# Designing an antibody against acyl carrier protein

The binder, an antibody Fv, covers an acidic surface of bacterial acyl carrier protein: helices bearing carboxylates and hydrophobic side chains, and an adjoining loop. However plausible they look, all structures and binding effects here are computed, not measured.

Target: MGTEILAIRVKRVISEVLGVPEYEVTDEAIFVEDLGADSLDIVELVMALEEEFDHDVPENSLADLRTVGDVVNYLTSHKDSL

Starting design: VH: EVKLLESGPGLVQPSQTLSLTCTVSGFSLTRREVSWVRQPPGKGLEWIAAIKWDGDKKYNSALKSRLSINRDTSKSQVFLKMNSLQTEDTAIYFCTRRRGLSQFDYWGPGTMVTVSS VL: DIQMTQSPPSLSASLGDKVTITCQASQDIKKYLAWYQQKPGKAPRQLIRYALLLELGTPSRFSGSGSGRDFSFSISNVASEDIASYYCLQIRSGYTFGAGTKLEIK

The predicted pose of the binder on its target:
Amino acid sequence: MGTEILAIRVKRVISEVLGVPEYEVTDEAIFVEDLGADSLDIVELVMALEEEFDHDVPENSLADLRTVGDVVNYLTSHKDSL
Amino acid sequence: EVKLLESGPGLVQPSQTLSLTCTVSGFSLTRREVSWVRQPPGKGLEWIAAIKWDGDKKYNSALKSRLSINRDTSKSQVFLKMNSLQTEDTAIYFCTRRRGLSQFDYWGPGTMVTVSS
Amino acid sequence: DIQMTQSPPSLSASLGDKVTITCQASQDIKKYLAWYQQKPGKAPRQLIRYALLLELGTPSRFSGSGSGRDFSFSISNVASEDIASYYCLQIRSGYTFGAGTKLEIK
């Protein structure tokens, strides 16, 4: 899967799960501060992404995923194991 | 600080058109989806229609031929019209805000609509 | 169109009981299901999202489970404040509430 297509799919999932416009889902957007996510939203988002890409996100990686770009980079760097 | 408030006619006659307004505050309609949900007295909840942040509209398929949802984002208002009213359309009509996939997080108090001759 | 079949339509329970409510979807909705509580004269309140995640402020005696087409909602140690109607809601394609379950304490 190409890196650009992966990023687009990731951002669409984020937009749908959080209920925010796609134009707000920029790489720099912070889930809590910019997109209004609470801790339960983050759990729901991770579960939705795991299902979309059939890829587990380890618990110890969750704390490092603060921005949309962090998630895109994580999934892009692990796409070979997908 | 998020508030939704429904307003409508109260009593209407069969075959007439229902017009409801949801006035919102504390958020922008260009950022959040708003839905209409109704509840007949003593019965369950029924989702009716939604208008998304981009203006896309969704309707309950069983009611779609009679429904129209619109908005005026500058006045923070969402409008619902329902044609060809029948007594079965008697219900409390709520507007509610969708936060995400699985949450209607704020609800108005509802407005009672009675369809009776 | 996705239909939701909720059972039972009513329950009568004693304080301290465990009760279970089910919803069955007409097609696969993955985990895109929520559970709502509605007390008389009030707007509904979401208790559970994504089939199993308790909302902040939902007591731990509430639980949800399931995926695909078959979902369950349980209340352990039923209390008097749990008198309400309960609804599932699917959100995978459009929005469909279950018909509801009225819980009464005998």

Numbering runs sequentially along each chain, without an antibody numbering scheme. Each variant is compared with the template, the best design so far.

## Variant 1

Problem: With heavy-chain W53E and light-chain R49K + Y50T, is predicted binding stronger or weaker?

Solution: Weaker, with no reliable pose. In the template, heavy-chain Trp53 rests on target Pro21 and Tyr23. Light-chain Arg49 pairs with target Asp41 and Glu44, while Tyr50 covers Met47 and hydrogen-bonds to Glu51. Losing two rings and adding an acid may both hurt.

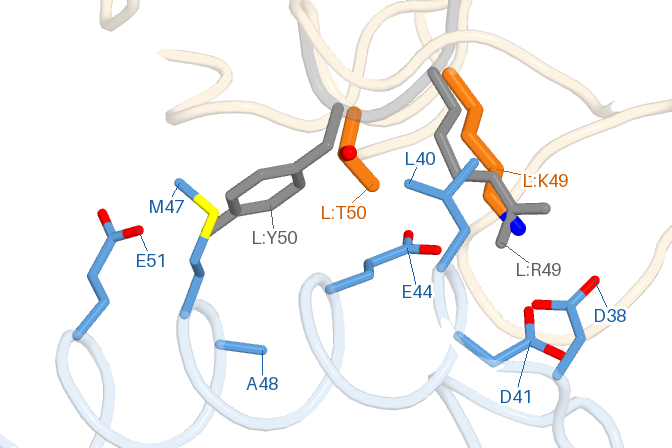
Light-chain R49K + Y50T overlaid on the template pose near target Asp41, Glu44 and Glu51, with old side chains gray, new ones orange and target residues blue. Here and below, any dashes link polar atoms that lie close in one sampled model; a bond that most other predictions lack is treated as absent in the text.

## Variant 2

Problem: What does heavy-chain R99E + L101R do to predicted affinity?

Solution: It reduces it, and placement becomes uncertain. Arg99 forms a salt bridge with target Asp41, which glutamate would probably repel. Leu101 lies against target Glu16 and Val17, where arginine may fit poorly.

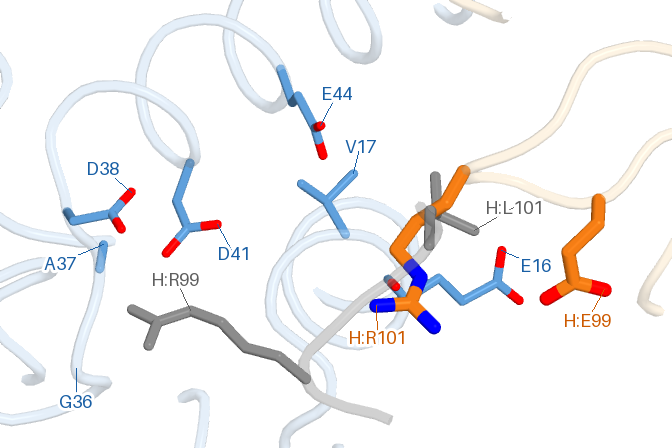
Heavy-chain R99E + L101R near target Glu16, Val17 and Asp41.

## Variant 3

Problem: Sort heavy-chain R32K and light-chain Y32R, made together, by predicted binding: stronger, weaker or unchanged.

Solution: Much stronger, so this becomes the template. Heavy-chain Lys32 keeps arginine's hydrogen bond to the target Gly19 backbone. Light-chain Tyr32 only grazes target Ala48, whereas Arg32 forms salt bridges with Glu16 and Glu51. These charge pairs are a likely explanation, though neither replacement is tested alone.

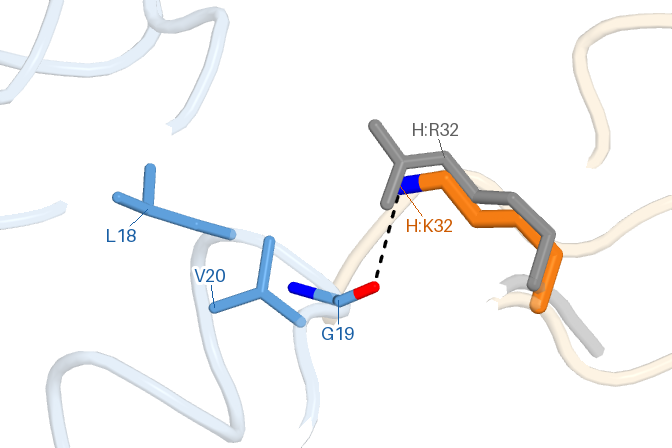
Heavy-chain R32K beside target Leu18, Gly19 and Val20.

## Variant 4

Problem: Do heavy-chain L101I and light-chain Y50F give better predicted affinity than the template?

Solution: No, about equal, and the template stays. Ile101 keeps the backbone hydrogen bond to target Glu16 but loses the one to Val17. Phe50 still covers target Glu44, Met47 and Ala48 without tyrosine's bond to Glu51, suggesting the hydroxyl is dispensable here.

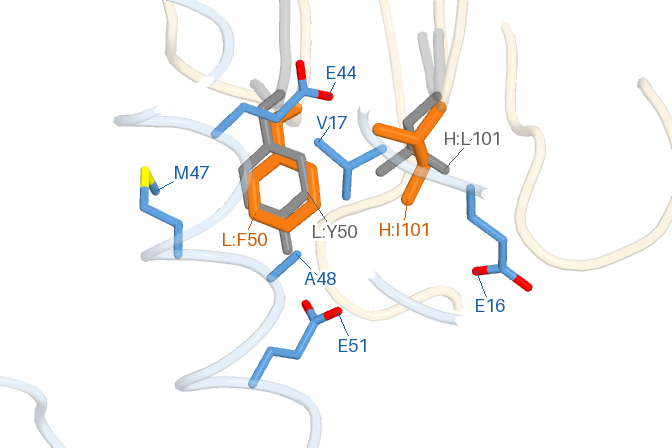
Light-chain Y50F and heavy-chain L101I near target Val17, Met47 and Glu51.

## Variant 5

Problem: How does the variant with heavy-chain T30S + W53Y and light-chain Y50H + L56T compare in predicted affinity?

Solution: It outperforms the template and replaces it. Light-chain His50 hydrogen-bonds to both target Glu44 and Glu51, where tyrosine bonds only to Glu51; its compact polar ring may suit the space between them. Heavy-chain Tyr53 preserves the packing on target Pro21 and Tyr23. The other two positions remain peripheral, and the credit cannot be divided.

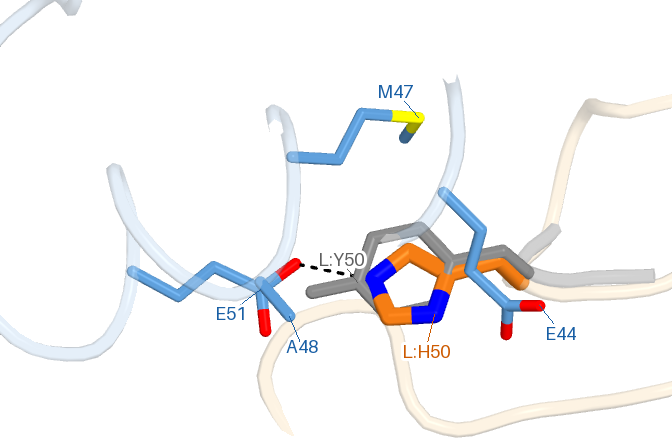
Light-chain Y50H among target Glu44, Met47, Ala48 and Glu51.

## Variant 6

Problem: Is the variant with heavy-chain R99N and light-chain H50Y + E55D worth pursuing for binding?

Solution: No, it is predicted to bind far worse, without a dependable pose. It gives up heavy-chain Arg99's bridge to target Asp41 and the light-chain histidine linking Glu44 and Glu51. Light-chain Glu55 only brushes target Leu40. This variant alone cannot assign the cause.

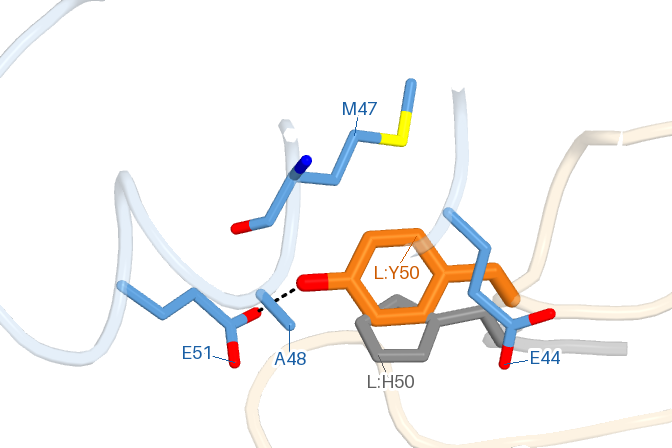
Light-chain H50Y near target Glu44, Met47 and Glu51.

## Variant 7

Problem: Would you expect heavy-chain Y53V + G100K and light-chain R49T to strengthen or weaken binding?

Solution: The prediction is much weaker binding and no trustworthy pose. Valine removes the ring on target Pro21 and Tyr23, and threonine cannot reproduce Arg49's salt bridges. Heavy-chain Gly100 skirts target Glu16 through Gly19, where lysine may lack room.

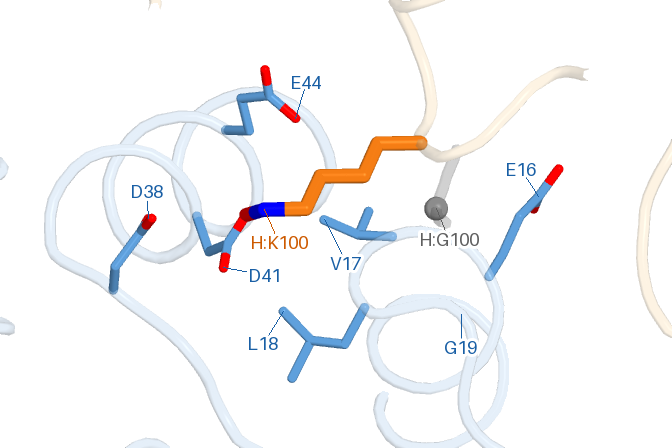
Heavy-chain G100K near target Glu16, Val17, Leu18 and Gly19.

## Variant 8

Problem: What happens to predicted affinity with heavy-chain R99T and light-chain K30G + K31G + H50Y?

Solution: It drops sharply, leaving the pose unresolved. Light-chain Lys30 and Lys31 lie on target Glu51 and Met47, respectively, and glycines offer neither packing nor charge. With Arg99 and His50 also gone, attraction to the acidic surface probably suffers.

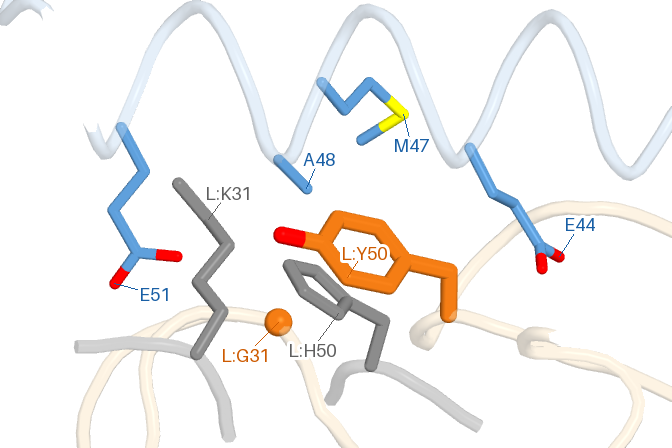
Light-chain K31G + H50Y near target Glu44, Met47 and Glu51.

## Variant 9

Problem: Where does the variant with heavy-chain R99N and light-chain E55D + Y95F belong: stronger, weaker or unchanged?

Solution: Among the stronger binders, by prediction, and it becomes the template. Heavy-chain Asn99 abandons target Gly36 and Asp41 and only grazes Leu18 and Gly19. Light-chain Asp55 stays marginal, and position 95 has no steady contact before or after.

The gains appear elsewhere. Light-chain Lys30 pairs with target Asp54, light-chain Arg32 bonds to the Ala48 backbone, and heavy-chain Tyr53 to the Glu22 backbone. The binder may settle differently. Variant 6 shares R99N and E55D, so keeping His50, adding Phe95, or both must make the difference.

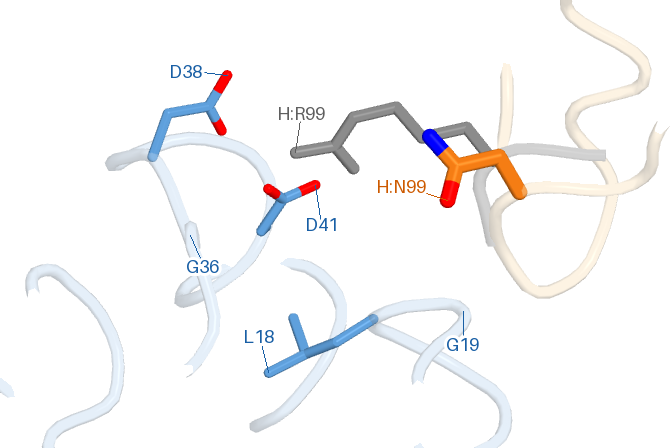
Heavy-chain R99N near target Leu18, Gly19, Gly36 and Asp41.

## Variant 10

Problem: Do heavy-chain K52G + G100S and light-chain K30S + L53F improve predicted affinity?

Solution: No, it is far poorer, and no clear pose emerges. Light-chain Ser30 cannot form the Asp54 salt bridge. Phenylalanine may crowd the space that light-chain Leu53 fills against target Leu40, Val43, Glu44 and Met47. The replaced heavy-chain residues make little or no contact.

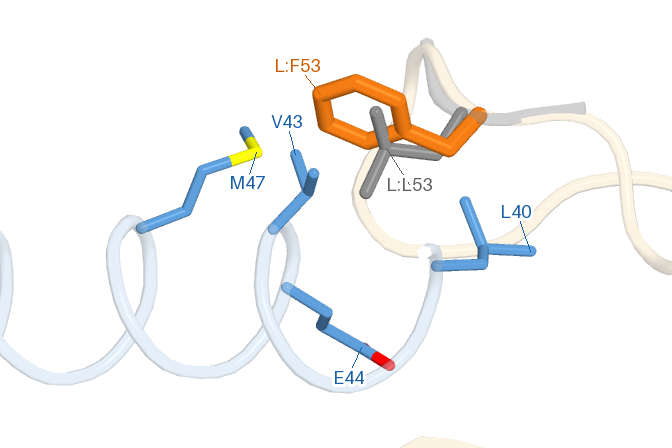
Light-chain L53F overlaid on the template pose near target Leu40, Val43, Glu44 and Met47.

## Variant 11

Problem: How does the variant with heavy-chain N99R and light-chain K30Y measure up in predicted affinity?

Solution: It falls far short of the template. Arg99 regains target Asp41 and makes a backbone bond with Gly19, while light-chain Lys31 gains a backbone bond to Glu51. Tyr30 still lies on target Glu51 but loses the Asp54 bridge, which may matter more than these gains.

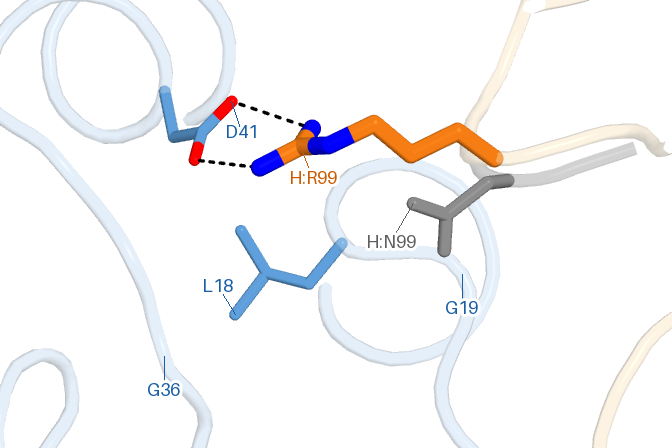
Heavy-chain N99R near target Gly19 and Asp41.

## Variant 12

Problem: Are heavy-chain Y53W + N99T and light-chain K30G + R32K worth keeping for binding?

Solution: No, predicted binding is much worse and the pose is doubtful. Tryptophan lacks Tyr53's hydroxyl, the likely link to the target Glu22 backbone, and glycine forfeits the Asp54 bridge. Lysine keeps the charge of light-chain Arg32 but may not engage both target Ala48 and Glu51. Asn99 has little contact to lose.

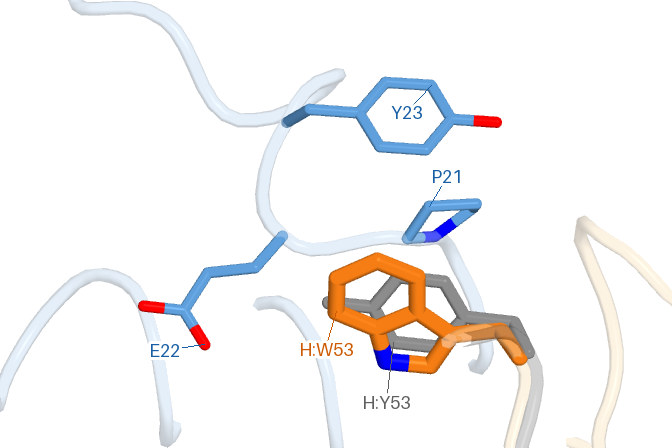
Heavy-chain Y53W overlaid on the template pose beside target Pro21, Glu22 and Tyr23.

## Variant 13

Problem: With heavy-chain R31K and light-chain H50R, is the modelled binder stronger or weaker?

Solution: Much weaker, with uncertain placement. Heavy-chain Arg31 rests on target Pro21 and pairs with Glu24, an arrangement lysine may not match. Arginine may be too long for His50's place between target Glu44 and Glu51. Positive charge alone appears insufficient.

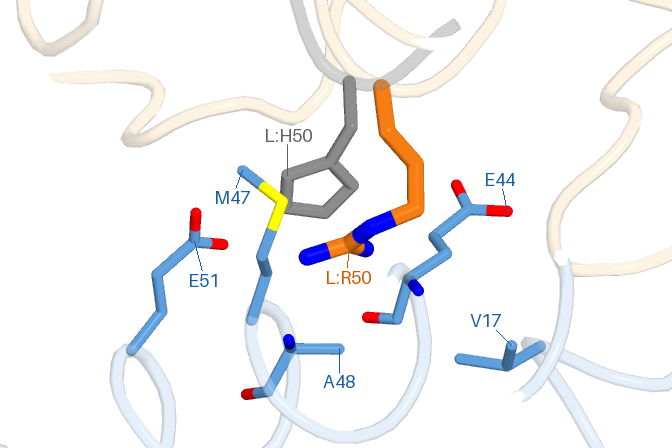
Light-chain H50R overlaid on the template pose near target Glu44, Met47 and Glu51.

## Variant 14

Problem: How does heavy-chain R98Q + N99R affect predicted affinity?

Solution: It lowers it. Neither residue at position 98 contacts the target steadily. Arg99 restores the bridge to target Asp41, but light-chain Lys30 loses Asp54 and light-chain Arg32 loses the Ala48 backbone. One salt bridge seems to come at the expense of contacts elsewhere.

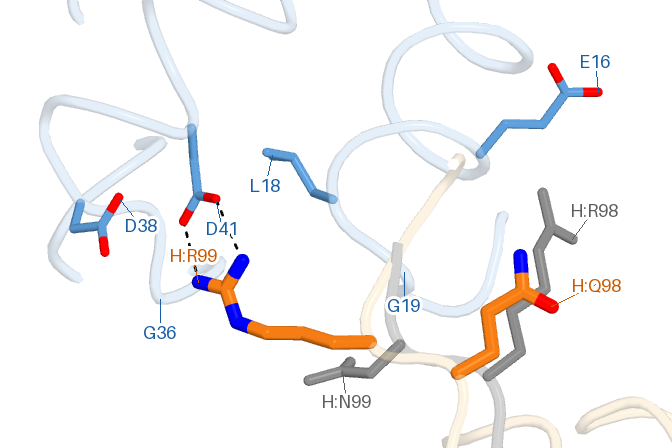
Heavy-chain R98Q + N99R near target Gly19, Asp38 and Asp41.

## Variant 15

Problem: Classify heavy-chain Y53N + L101F with light-chain R32F + H50F: stronger, weaker or unchanged?

Solution: Far weaker in the prediction, with no settled pose. The light-chain phenylalanines cannot make the polar bonds to target Glu44, Ala48 and Glu51. Heavy-chain Asn53 removes the ring on target Pro21 and Tyr23, and Phe101 may crowd Val17.

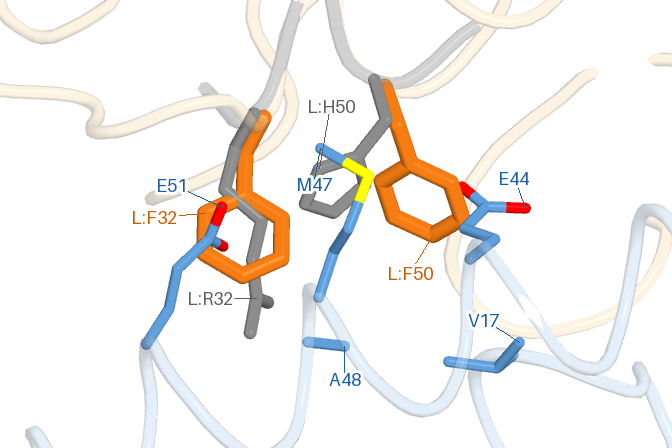
Light-chain R32F + H50F overlaid on the template pose near target Glu44, Ala48 and Glu51.

## Variant 16

Problem: Do heavy-chain R98Q + Q103K and light-chain H50Y + D55A beat the template's predicted affinity?

Solution: No, it is poorer. Light-chain Tyr50 bonds to target Glu51 but not Glu44, and position 55 still only brushes Leu40. Heavy-chain Lys103 gains just a glancing contact with target Asp41, and Leu101 a backbone bond with Val17. The target's Asp54 and Ala48 bonds vanish as in variant 14, so the shared R98Q may act indirectly.

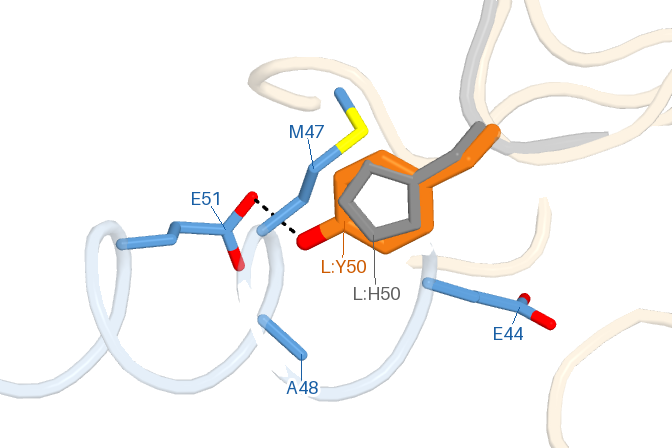
Light-chain H50Y beside target Glu44, Met47, Ala48 and Glu51.

## What the predictions favor

Variant 9 is the best design, predicted to bind far better than the start, with a confidently modelled interface. It carries heavy-chain T30S + R32K + W53Y + R99N and light-chain Y32R + Y50H + E55D + L56T + Y95F.

Final design: VH: EVKLLESGPGLVQPSQTLSLTCTVSGFSLSRKEVSWVRQPPGKGLEWIAAIKYDGDKKYNSALKSRLSINRDTSKSQVFLKMNSLQTEDTAIYFCTRRNGLSQFDYWGPGTMVTVSS VL: DIQMTQSPPSLSASLGDKVTITCQASQDIKKRLAWYQQKPGKAPRQLIRHALLLDTGTPSRFSGSGSGRDFSFSISNVASEDIASYYCLQIRSGFTFGAGTKLEIK

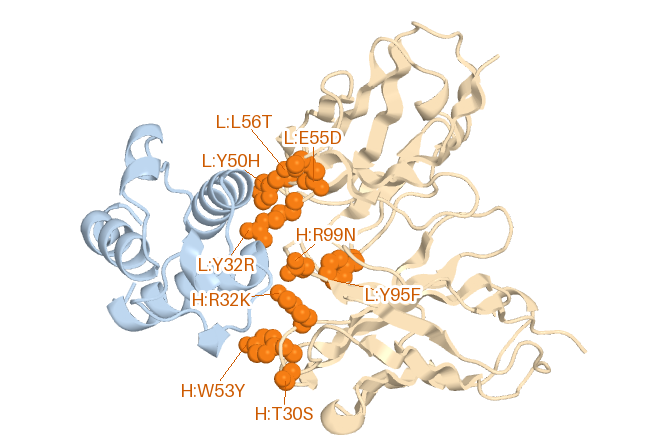
The final complex, with the target pale blue, the binder pale orange and side chains that differ from the start as orange spheres.

On the light chain, the predictions favor well-placed positive charges: Arg49 for target Asp41 and Glu44, Arg32 for Glu51, and Lys30 for Asp54. Position 50 favors a compact ring that bonds to both Glu44 and Glu51, as histidine does. Leu52 and Leu53 supply aliphatic cover around target Met47.

On the heavy chain, they favor an aromatic residue at 53 against target Pro21 and Tyr23, Arg31 for Glu24, a donor at 32 for the Gly19 backbone, and leucine or isoleucine at 101 against Val17. The best design has neutral asparagine at 99.

Although the replacements are only tested in groups, the predictions argue against stripping the light-chain charges, removing the ring at heavy-chain 53, enlarging heavy-chain Gly100 or Leu101, and adding a salt bridge at the cost of established contacts.